Researcher: How does the starting design, a 91-residue minibinder, sit on its target, NADH:ubiquinone oxidoreductase from Bacillales?

Target sequence: MYHNPYGYPTYMHHHQYVDHSYNRAPQFENKIGQYYILPKSVQLPTGYTIPANTRVFIHNVTLTTTGEELVTLVAPVLKGGNWVSETIKDIPASQL

Starting binder: GEEEEDKGIIELRYRFNKDDDDDDDKVIVRNLTILANVKRSEIAKKLIKRILKDKKGKILEAELNKKKGSKKMKKLLKELKKIVKEEVGLQ

The predicted pose of the binder on its target:
């Protein structure tokens, strides 16, 4: 019903309910072998949270059947008072 | 189950020249894992096309291999290999 006169715009592009995820070029495939600065924190399944602005290494990418990138990264993690490098597999690109 | 027989893991291995000005000997080898499903084959086809087109003119060779999957993957693999050849001009 676009004959909707009630003042909320239905034409704004952020209100378009079309998912174009399958049309995007893979973003992290081109970053394999590069460092990447996290724009937001990443919560791991272990409960550990990697803070925003942490520099991580993009180790590899797996493409899913829906075209999503699952990113394997290497990040500094604090364990027992020591910083260690951890390889974290299969982080959805949407969290990066 | 029937869904498991539809699933596979494909490896796209490709070599390309890094486009910097200082060295034509810098060849990058990349292995990319692609989760595939024979019933959702158009997504895999589009992804492979997009990846290879993004590197158009820099790809030296590309190879696509089945890493895991039933014989049902064979037809899809043939179709994907054809797309790889067409995109990189290896024919």

Modeller: These structures and binding effects, however plausible, are computed rather than measured. The binder's second strand pairs with a target strand, T33 and L35 making backbone hydrogen bonds to target L63. Its first helix lays I43, L47, R50 and I51 against target loops spanning N23 to P26 and T65 to G67. Binder Y14, R30, L32, D54 and K55 gather around target E29.

Researcher: What do the binder mutations N31Y, R40S and I43Y do together?

Modeller: N31 grazes target N60, R40 grazes target T65 and T66, and I43 rests against both those threonines. Predicted binding is greatly reduced, and the variant has no reliable pose. The tyrosines may be too bulky, but no single mutation can be blamed.

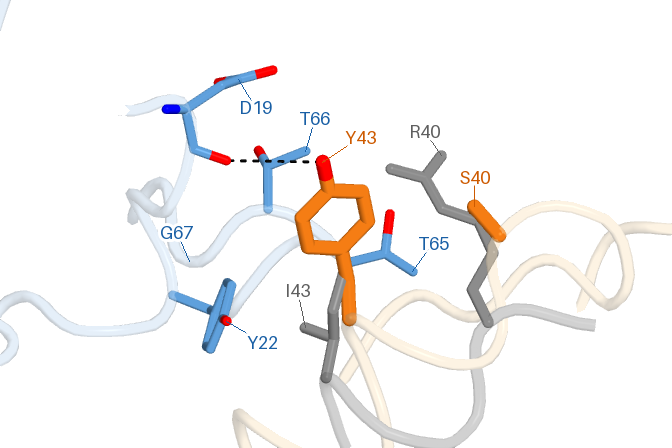
I43Y and R40S near target T65 and T66, with old side chains gray, new ones orange and target residues blue. Dashes in these pictures mark polar contacts in a single prediction; the description keeps to bonds found in a majority of the models.

Researcher: How about R30Y, R50K and I51V?

Modeller: R30 forms a salt bridge with target E29, and both touches target I32 and hydrogen-bonds to its backbone. R50 lies along target N23 to A25, bonding to the N23 backbone, while I51 meets target P26. This variant is predicted to bind far worse and cannot be placed confidently. Losing the salt bridge could contribute, as could shortening the helix side chains.

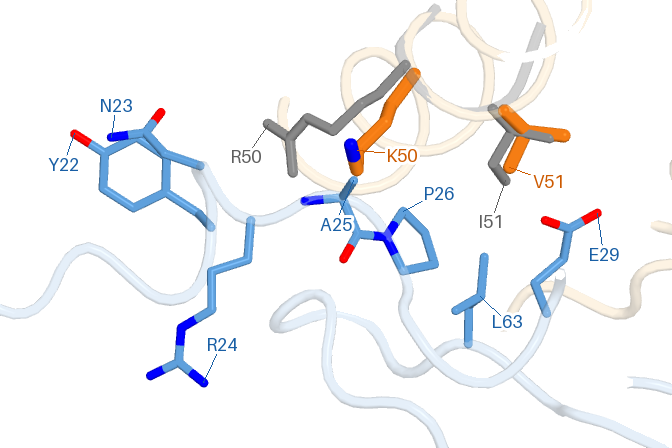
R50K and I51V overlaid on the earlier pose, near target N23 to P26.

Researcher: What happens with L35F alone?

Modeller: L35 lies against target T62 and T64 while its backbone pairs with target L63. Predicted affinity is lower. Phenylalanine keeps those contacts, but binder R50 loses its hydrogen bond to target N23 and its contact with target R24. The larger ring may shift the binder enough to loosen the helix.

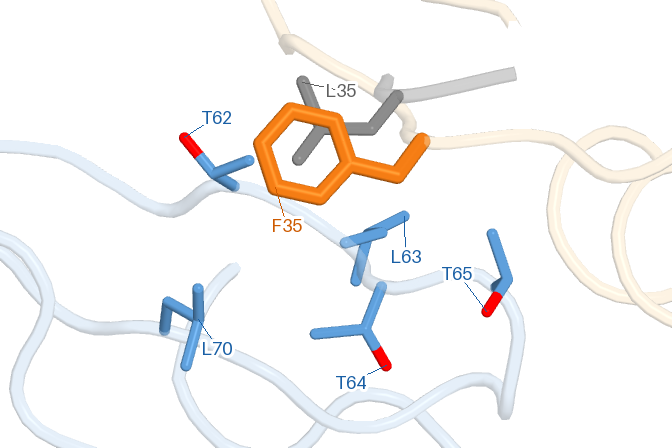
L35F beside target T62, L63 and T64.

Researcher: And R30F?

Modeller: It replaces the arginine that reaches target E29 and I32. The variant is much less likely to bind, by the model, and finds no dependable pose. Phenylalanine offers neither a positive charge nor a side-chain hydrogen bond, so those interactions probably matter. That also fits the variant containing R30Y.

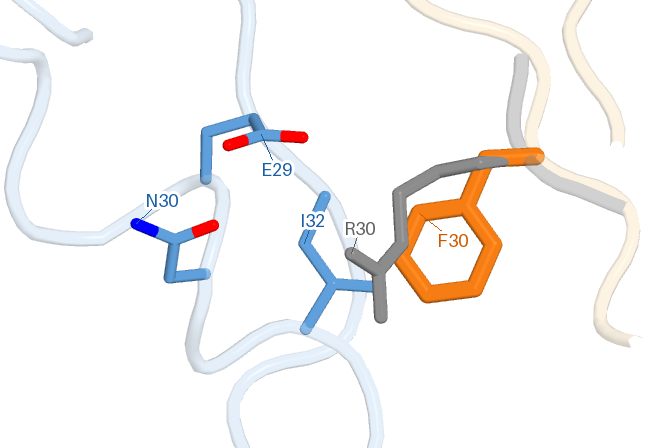
R30F overlaid on the earlier pose, near target E29, N30 and I32.

Researcher: Suppose T33V, R50E and K55I come together.

Modeller: T33 touches target T62 and pairs with target L63, and R50 follows the target's N23 loop. K55 makes a salt bridge to target E29 and a hydrogen bond to target N30. The combination is far inferior by the score, with its placement uncertain. Removing two positive charges and adding a negative one may be unwelcome near E29, though the effects cannot be separated.

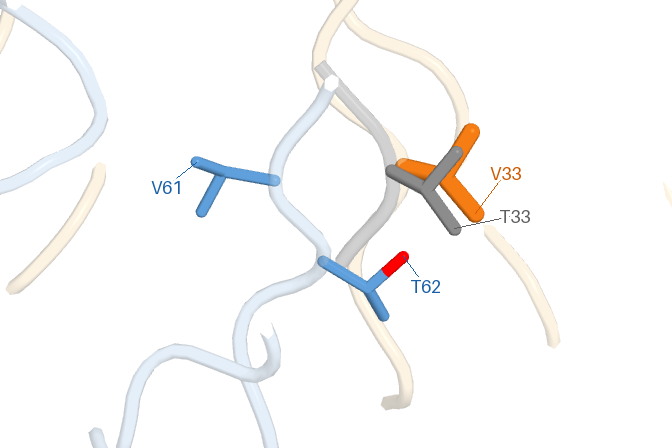
T33V overlaid on the earlier pose, beside target V61 and T62.

Researcher: What of L32I, I43S and D54E?

Modeller: L32 leans on target E29, and I43 on target T65 and T66. D54 hydrogen-bonds to target N30, close to the like charge of E29. Predicted affinity is much lower, and no convincing pose emerges. Serine gives up most of isoleucine's nonpolar surface and glutamate retains the repulsive charge, either of which might contribute.

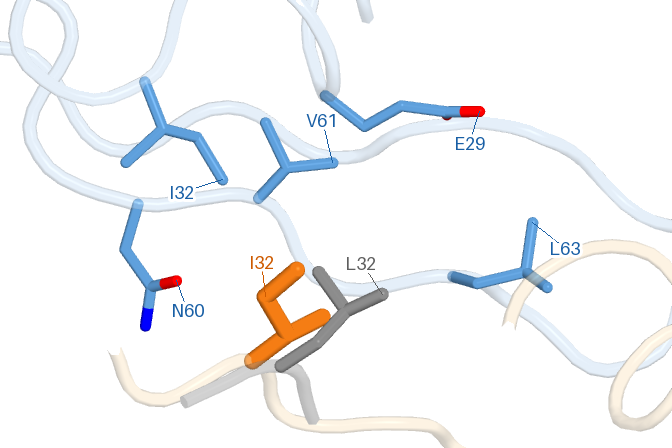
L32I near target E29, I32 and L63.

Researcher: How does a variant with L47Y, R50I and K55E fare?

Modeller: L47 sits against target G67, R50 against target N23 to A25, and K55 engages target E29 and N30. It is predicted to bind much worse, without a trustworthy pose. K55E puts a negative charge where a positive one complemented E29, a plausible cost, but this says little about any of the mutations individually.

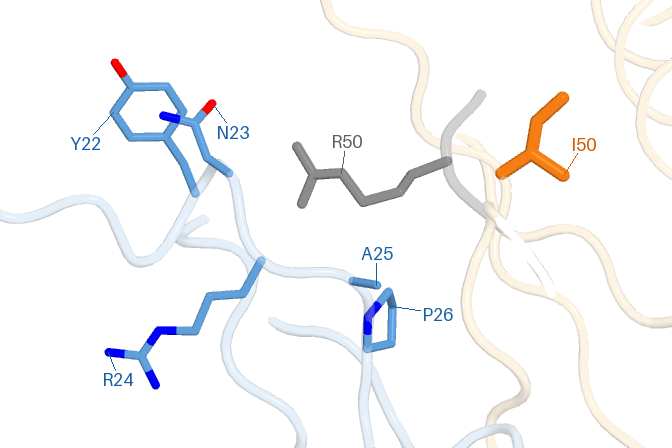
R50I overlaid on the earlier pose, near target Y22 to P26.

Researcher: What about V29S, K46N and S70G?

Modeller: Binder V29 and S70 have no consistent contact with the target, and K46 only brushes target Y22. Predicted binding is improved, and this variant becomes the incumbent. None of the new residues holds a steady contact. Elsewhere, though, binder L35 gains a backbone hydrogen bond with target T65, and binder N37 settles against T65. The extended strand pairing may account for the gain, but the contacts do not show which mutation brings it about.

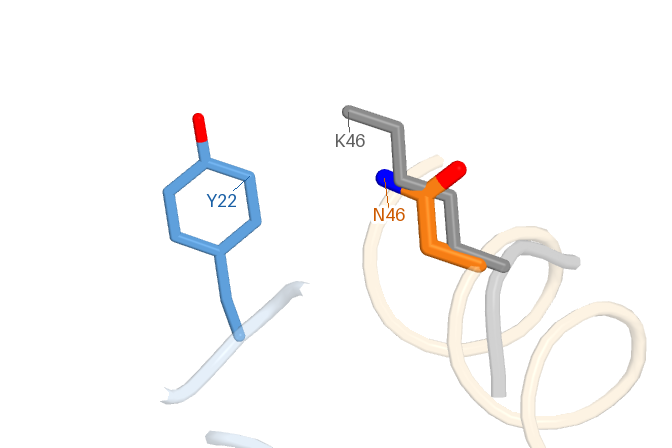
K46N near target Y22.

Researcher: On that incumbent, what does I51R do?

Modeller: I51 now lightly touches target P26, E29 and L63. With arginine, the design is far less likely to bind, by the model, and has no settled pose. Although E29 might attract it, a long, charged side chain probably fits poorly beside the nonpolar P26 and L63.

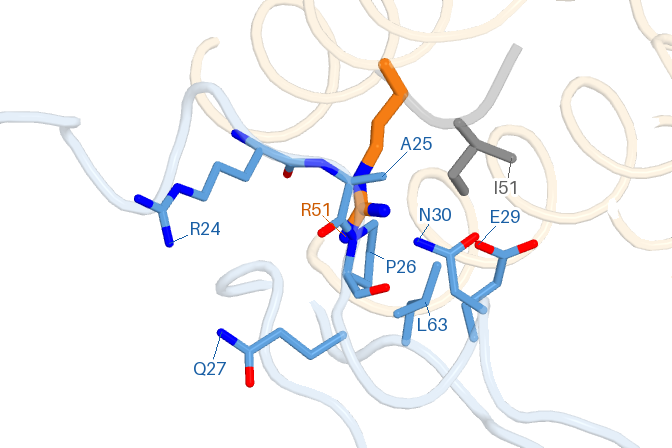
I51R overlaid on the earlier pose, near target P26, E29 and L63.

Researcher: And A36Q?

Modeller: A36, on the pairing strand, makes only slight contact with target T65. Predicted binding is sharply reduced, and the placement is unreliable. Glutamine may need more room than exists there, so a faint contact need not mean free space.

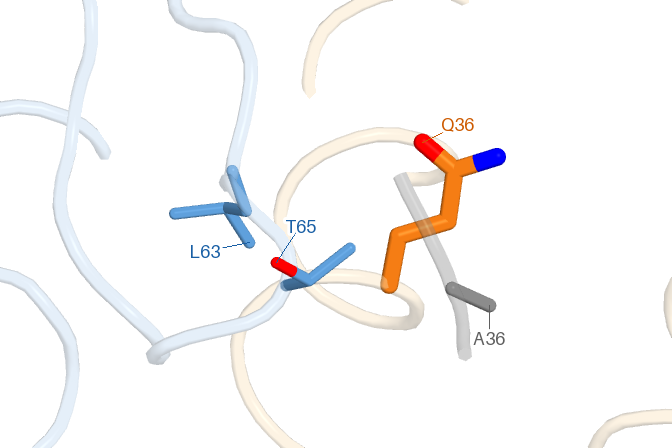
A36Q overlaid on the earlier pose, near target L63 and T65.

Researcher: What comes of I28E, N31D and L35K?

Modeller: I28 has no stable target contact, and N31 skims target N60. L35 covers target T62 to T64, with backbone bonds to target L63 and T65. The variant is far inferior by the score and lacks a credible pose. Three new charges along this strand could disturb its folding or its pairing.

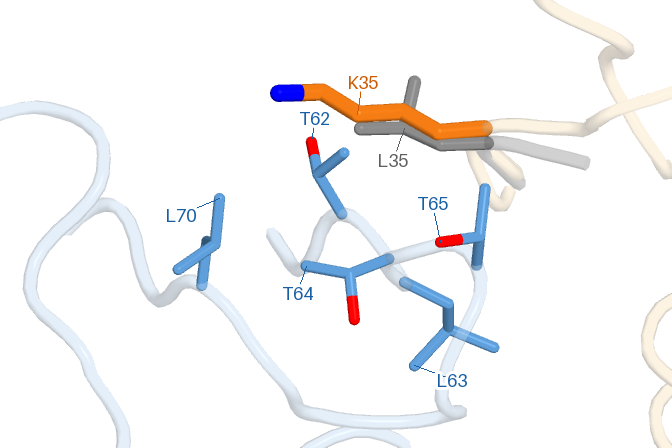
L35K beside target T62 to T65.

Researcher: How do I43T, R50E and D54S compare with the incumbent?

Modeller: I43 rests on target T65 and T66, R50 now just brushes target A25, and D54 hydrogen-bonds to target N30. Together they are predicted to bind far worse, with no clear pose. Lost packing at 43, the charge reversal at 50 and the shorter side chain at 54 are all candidate causes.

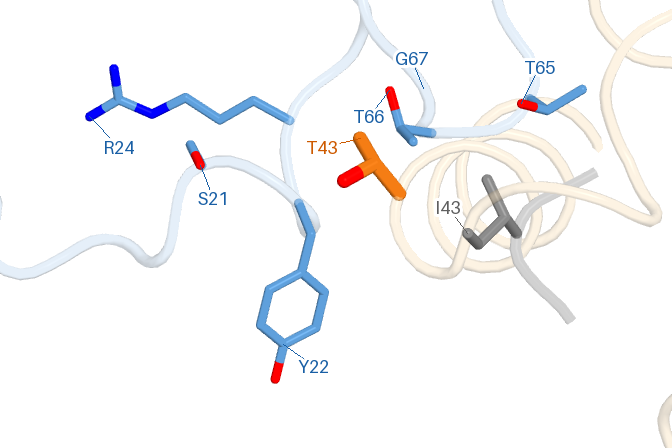
I43T overlaid on the earlier pose, near target T65, T66 and G67.

Researcher: What about I43M by itself?

Modeller: Here only the isoleucine against target T65 and T66 changes. Predicted affinity is much lower. Methionine touches the same threonines, so the contacts do not explain the drop. Isoleucine's compact, branched shape may suit the site better than a flexible chain.

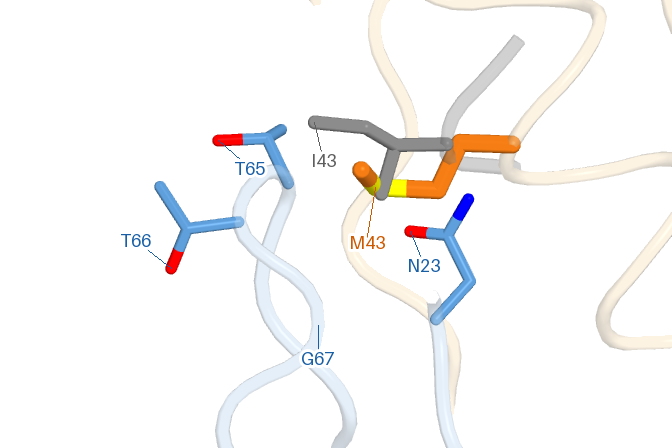
I43M beside target T65, T66 and G67.

Researcher: And I43F?

Modeller: That replaces the same isoleucine on target T65 and T66. Predicted binding is greatly reduced. Phenylalanine keeps both contacts and also reaches target Y22 and G67, while binder L47 loses its contact with G67. The ring may displace its neighbour, and touching more of the target evidently need not mean fitting better.

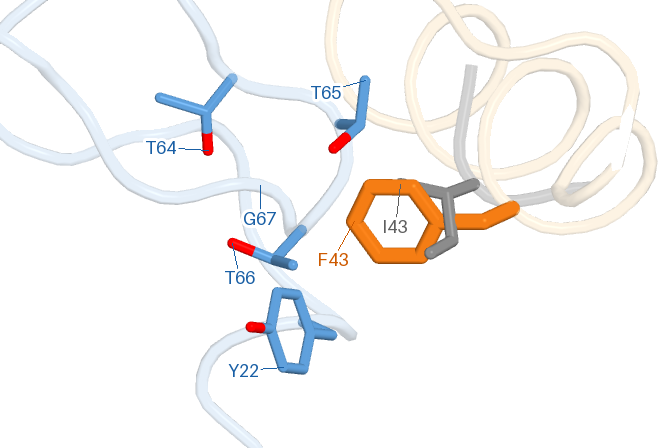
I43F among target Y22, T65, T66 and G67.

Researcher: What does L47D do?

Modeller: In the incumbent, L47 nestles against target L63 and G67. The variant is much less likely to bind, by the model, and its pose is unresolved. Aspartate is short and charged, so it probably cannot cover this nonpolar patch and is costly to bury.

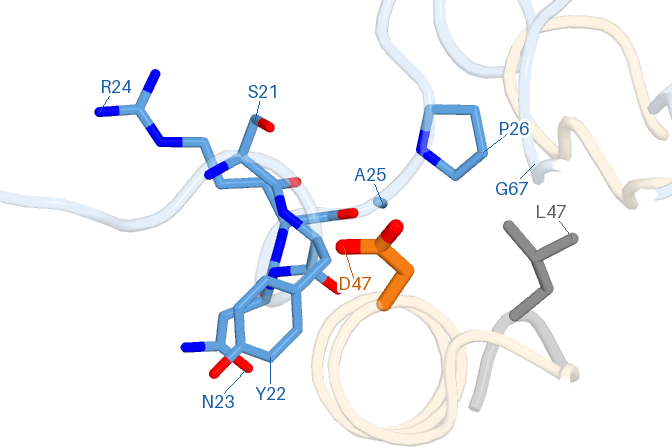
L47D overlaid on the earlier pose, near target P26 and G67.

Researcher: And L47Y on its own?

Modeller: It replaces that same leucine on target L63 and G67. This variant is predicted to bind better and becomes the incumbent. Tyrosine lies against target P26, L63 and E69 and hydrogen-bonds to E69, although binder I43 loses contact with target T65. The ring plausibly spans the nonpolar patch while the hydroxyl reaches the glutamate. Its earlier poor showing therefore probably reflects the accompanying R50I and K55E, or the different background.

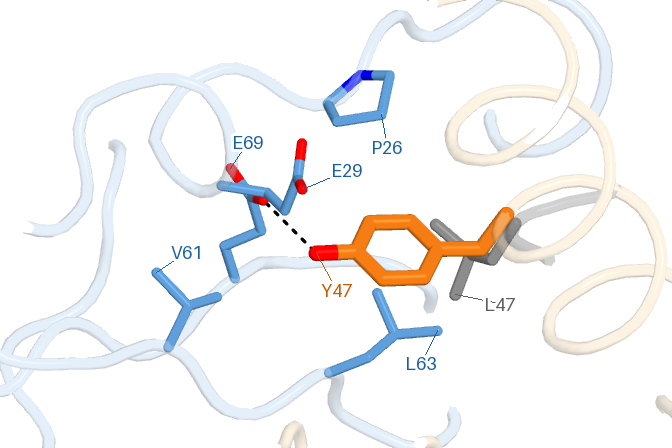
L47Y near target P26, L63 and E69, with the old binder overlaid on the new pose.

Researcher: What happens with I34M, A36T and R50K?

Modeller: I34 presses on target L63, A36 grazes target T65, and R50 now rests on target P26. The variant is far inferior by the score, with no secure pose. Threonine may crowd position 36, as glutamine seemed to, but the other mutations could matter as much.

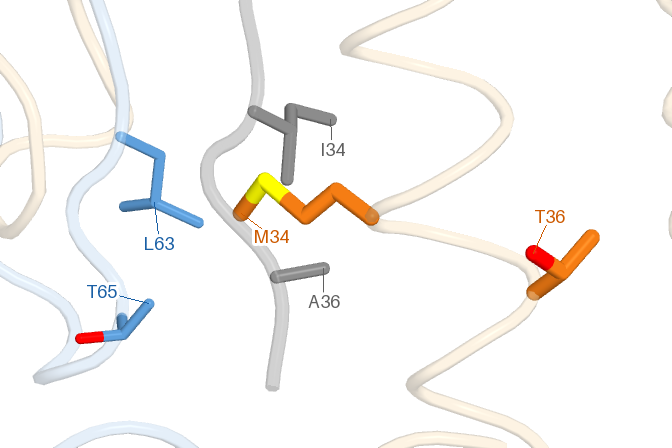
I34M and A36T overlaid on the earlier pose, near target L63 and T65.

Researcher: Which design is best overall?

Modeller: The one carrying V29S, K46N, S70G and L47Y. Its predicted binding is greatly improved over the start, and its interface is modelled with confidence.

Final binder: GEEEEDKGIIELRYRFNKDDDDDDDKVISRNLTILANVKRSEIAKNYIKRILKDKKGKILEAELNKKKGGKKMKKLLKELKKIVKEEVGLQ

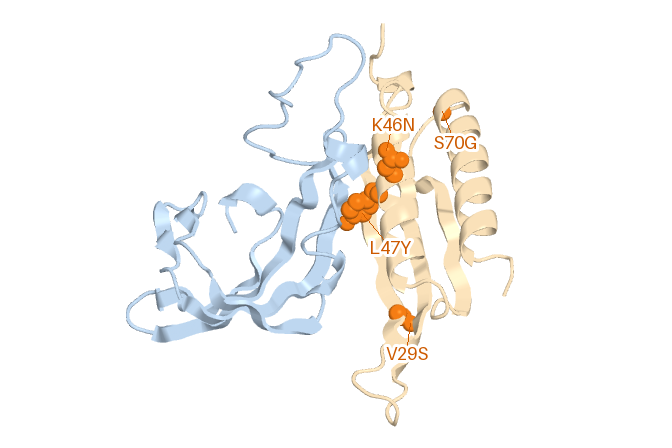
The final complex, with the target pale blue, the binder pale orange and side chains that differ from the start as orange spheres.

Researcher: So what does this target want from a binder?

Modeller: The predictions favor a strand whose backbone pairs with target L63 and T65 through binder T33 and L35, with I34 against L63 and N37 against T65. They prefer leucine to phenylalanine at 35, and a small alanine at 36.

On the binder's helix, they favor isoleucine at 43 against target T66, tyrosine at 47 reaching target P26, L63 and E69, and isoleucine at 51 beside P26. Around target E29, they favor positive charge from binder R30 and probably K55, supported by Y14 and L32. The cases for K55 and for keeping R50 on P26 are less certain, since neither changes alone.

They argue against an aromatic ring at 30, methionine or phenylalanine at 43, a larger side chain at 36, and charges such as aspartate at 47 or arginine at 51, where the binder covers the target's nonpolar surface.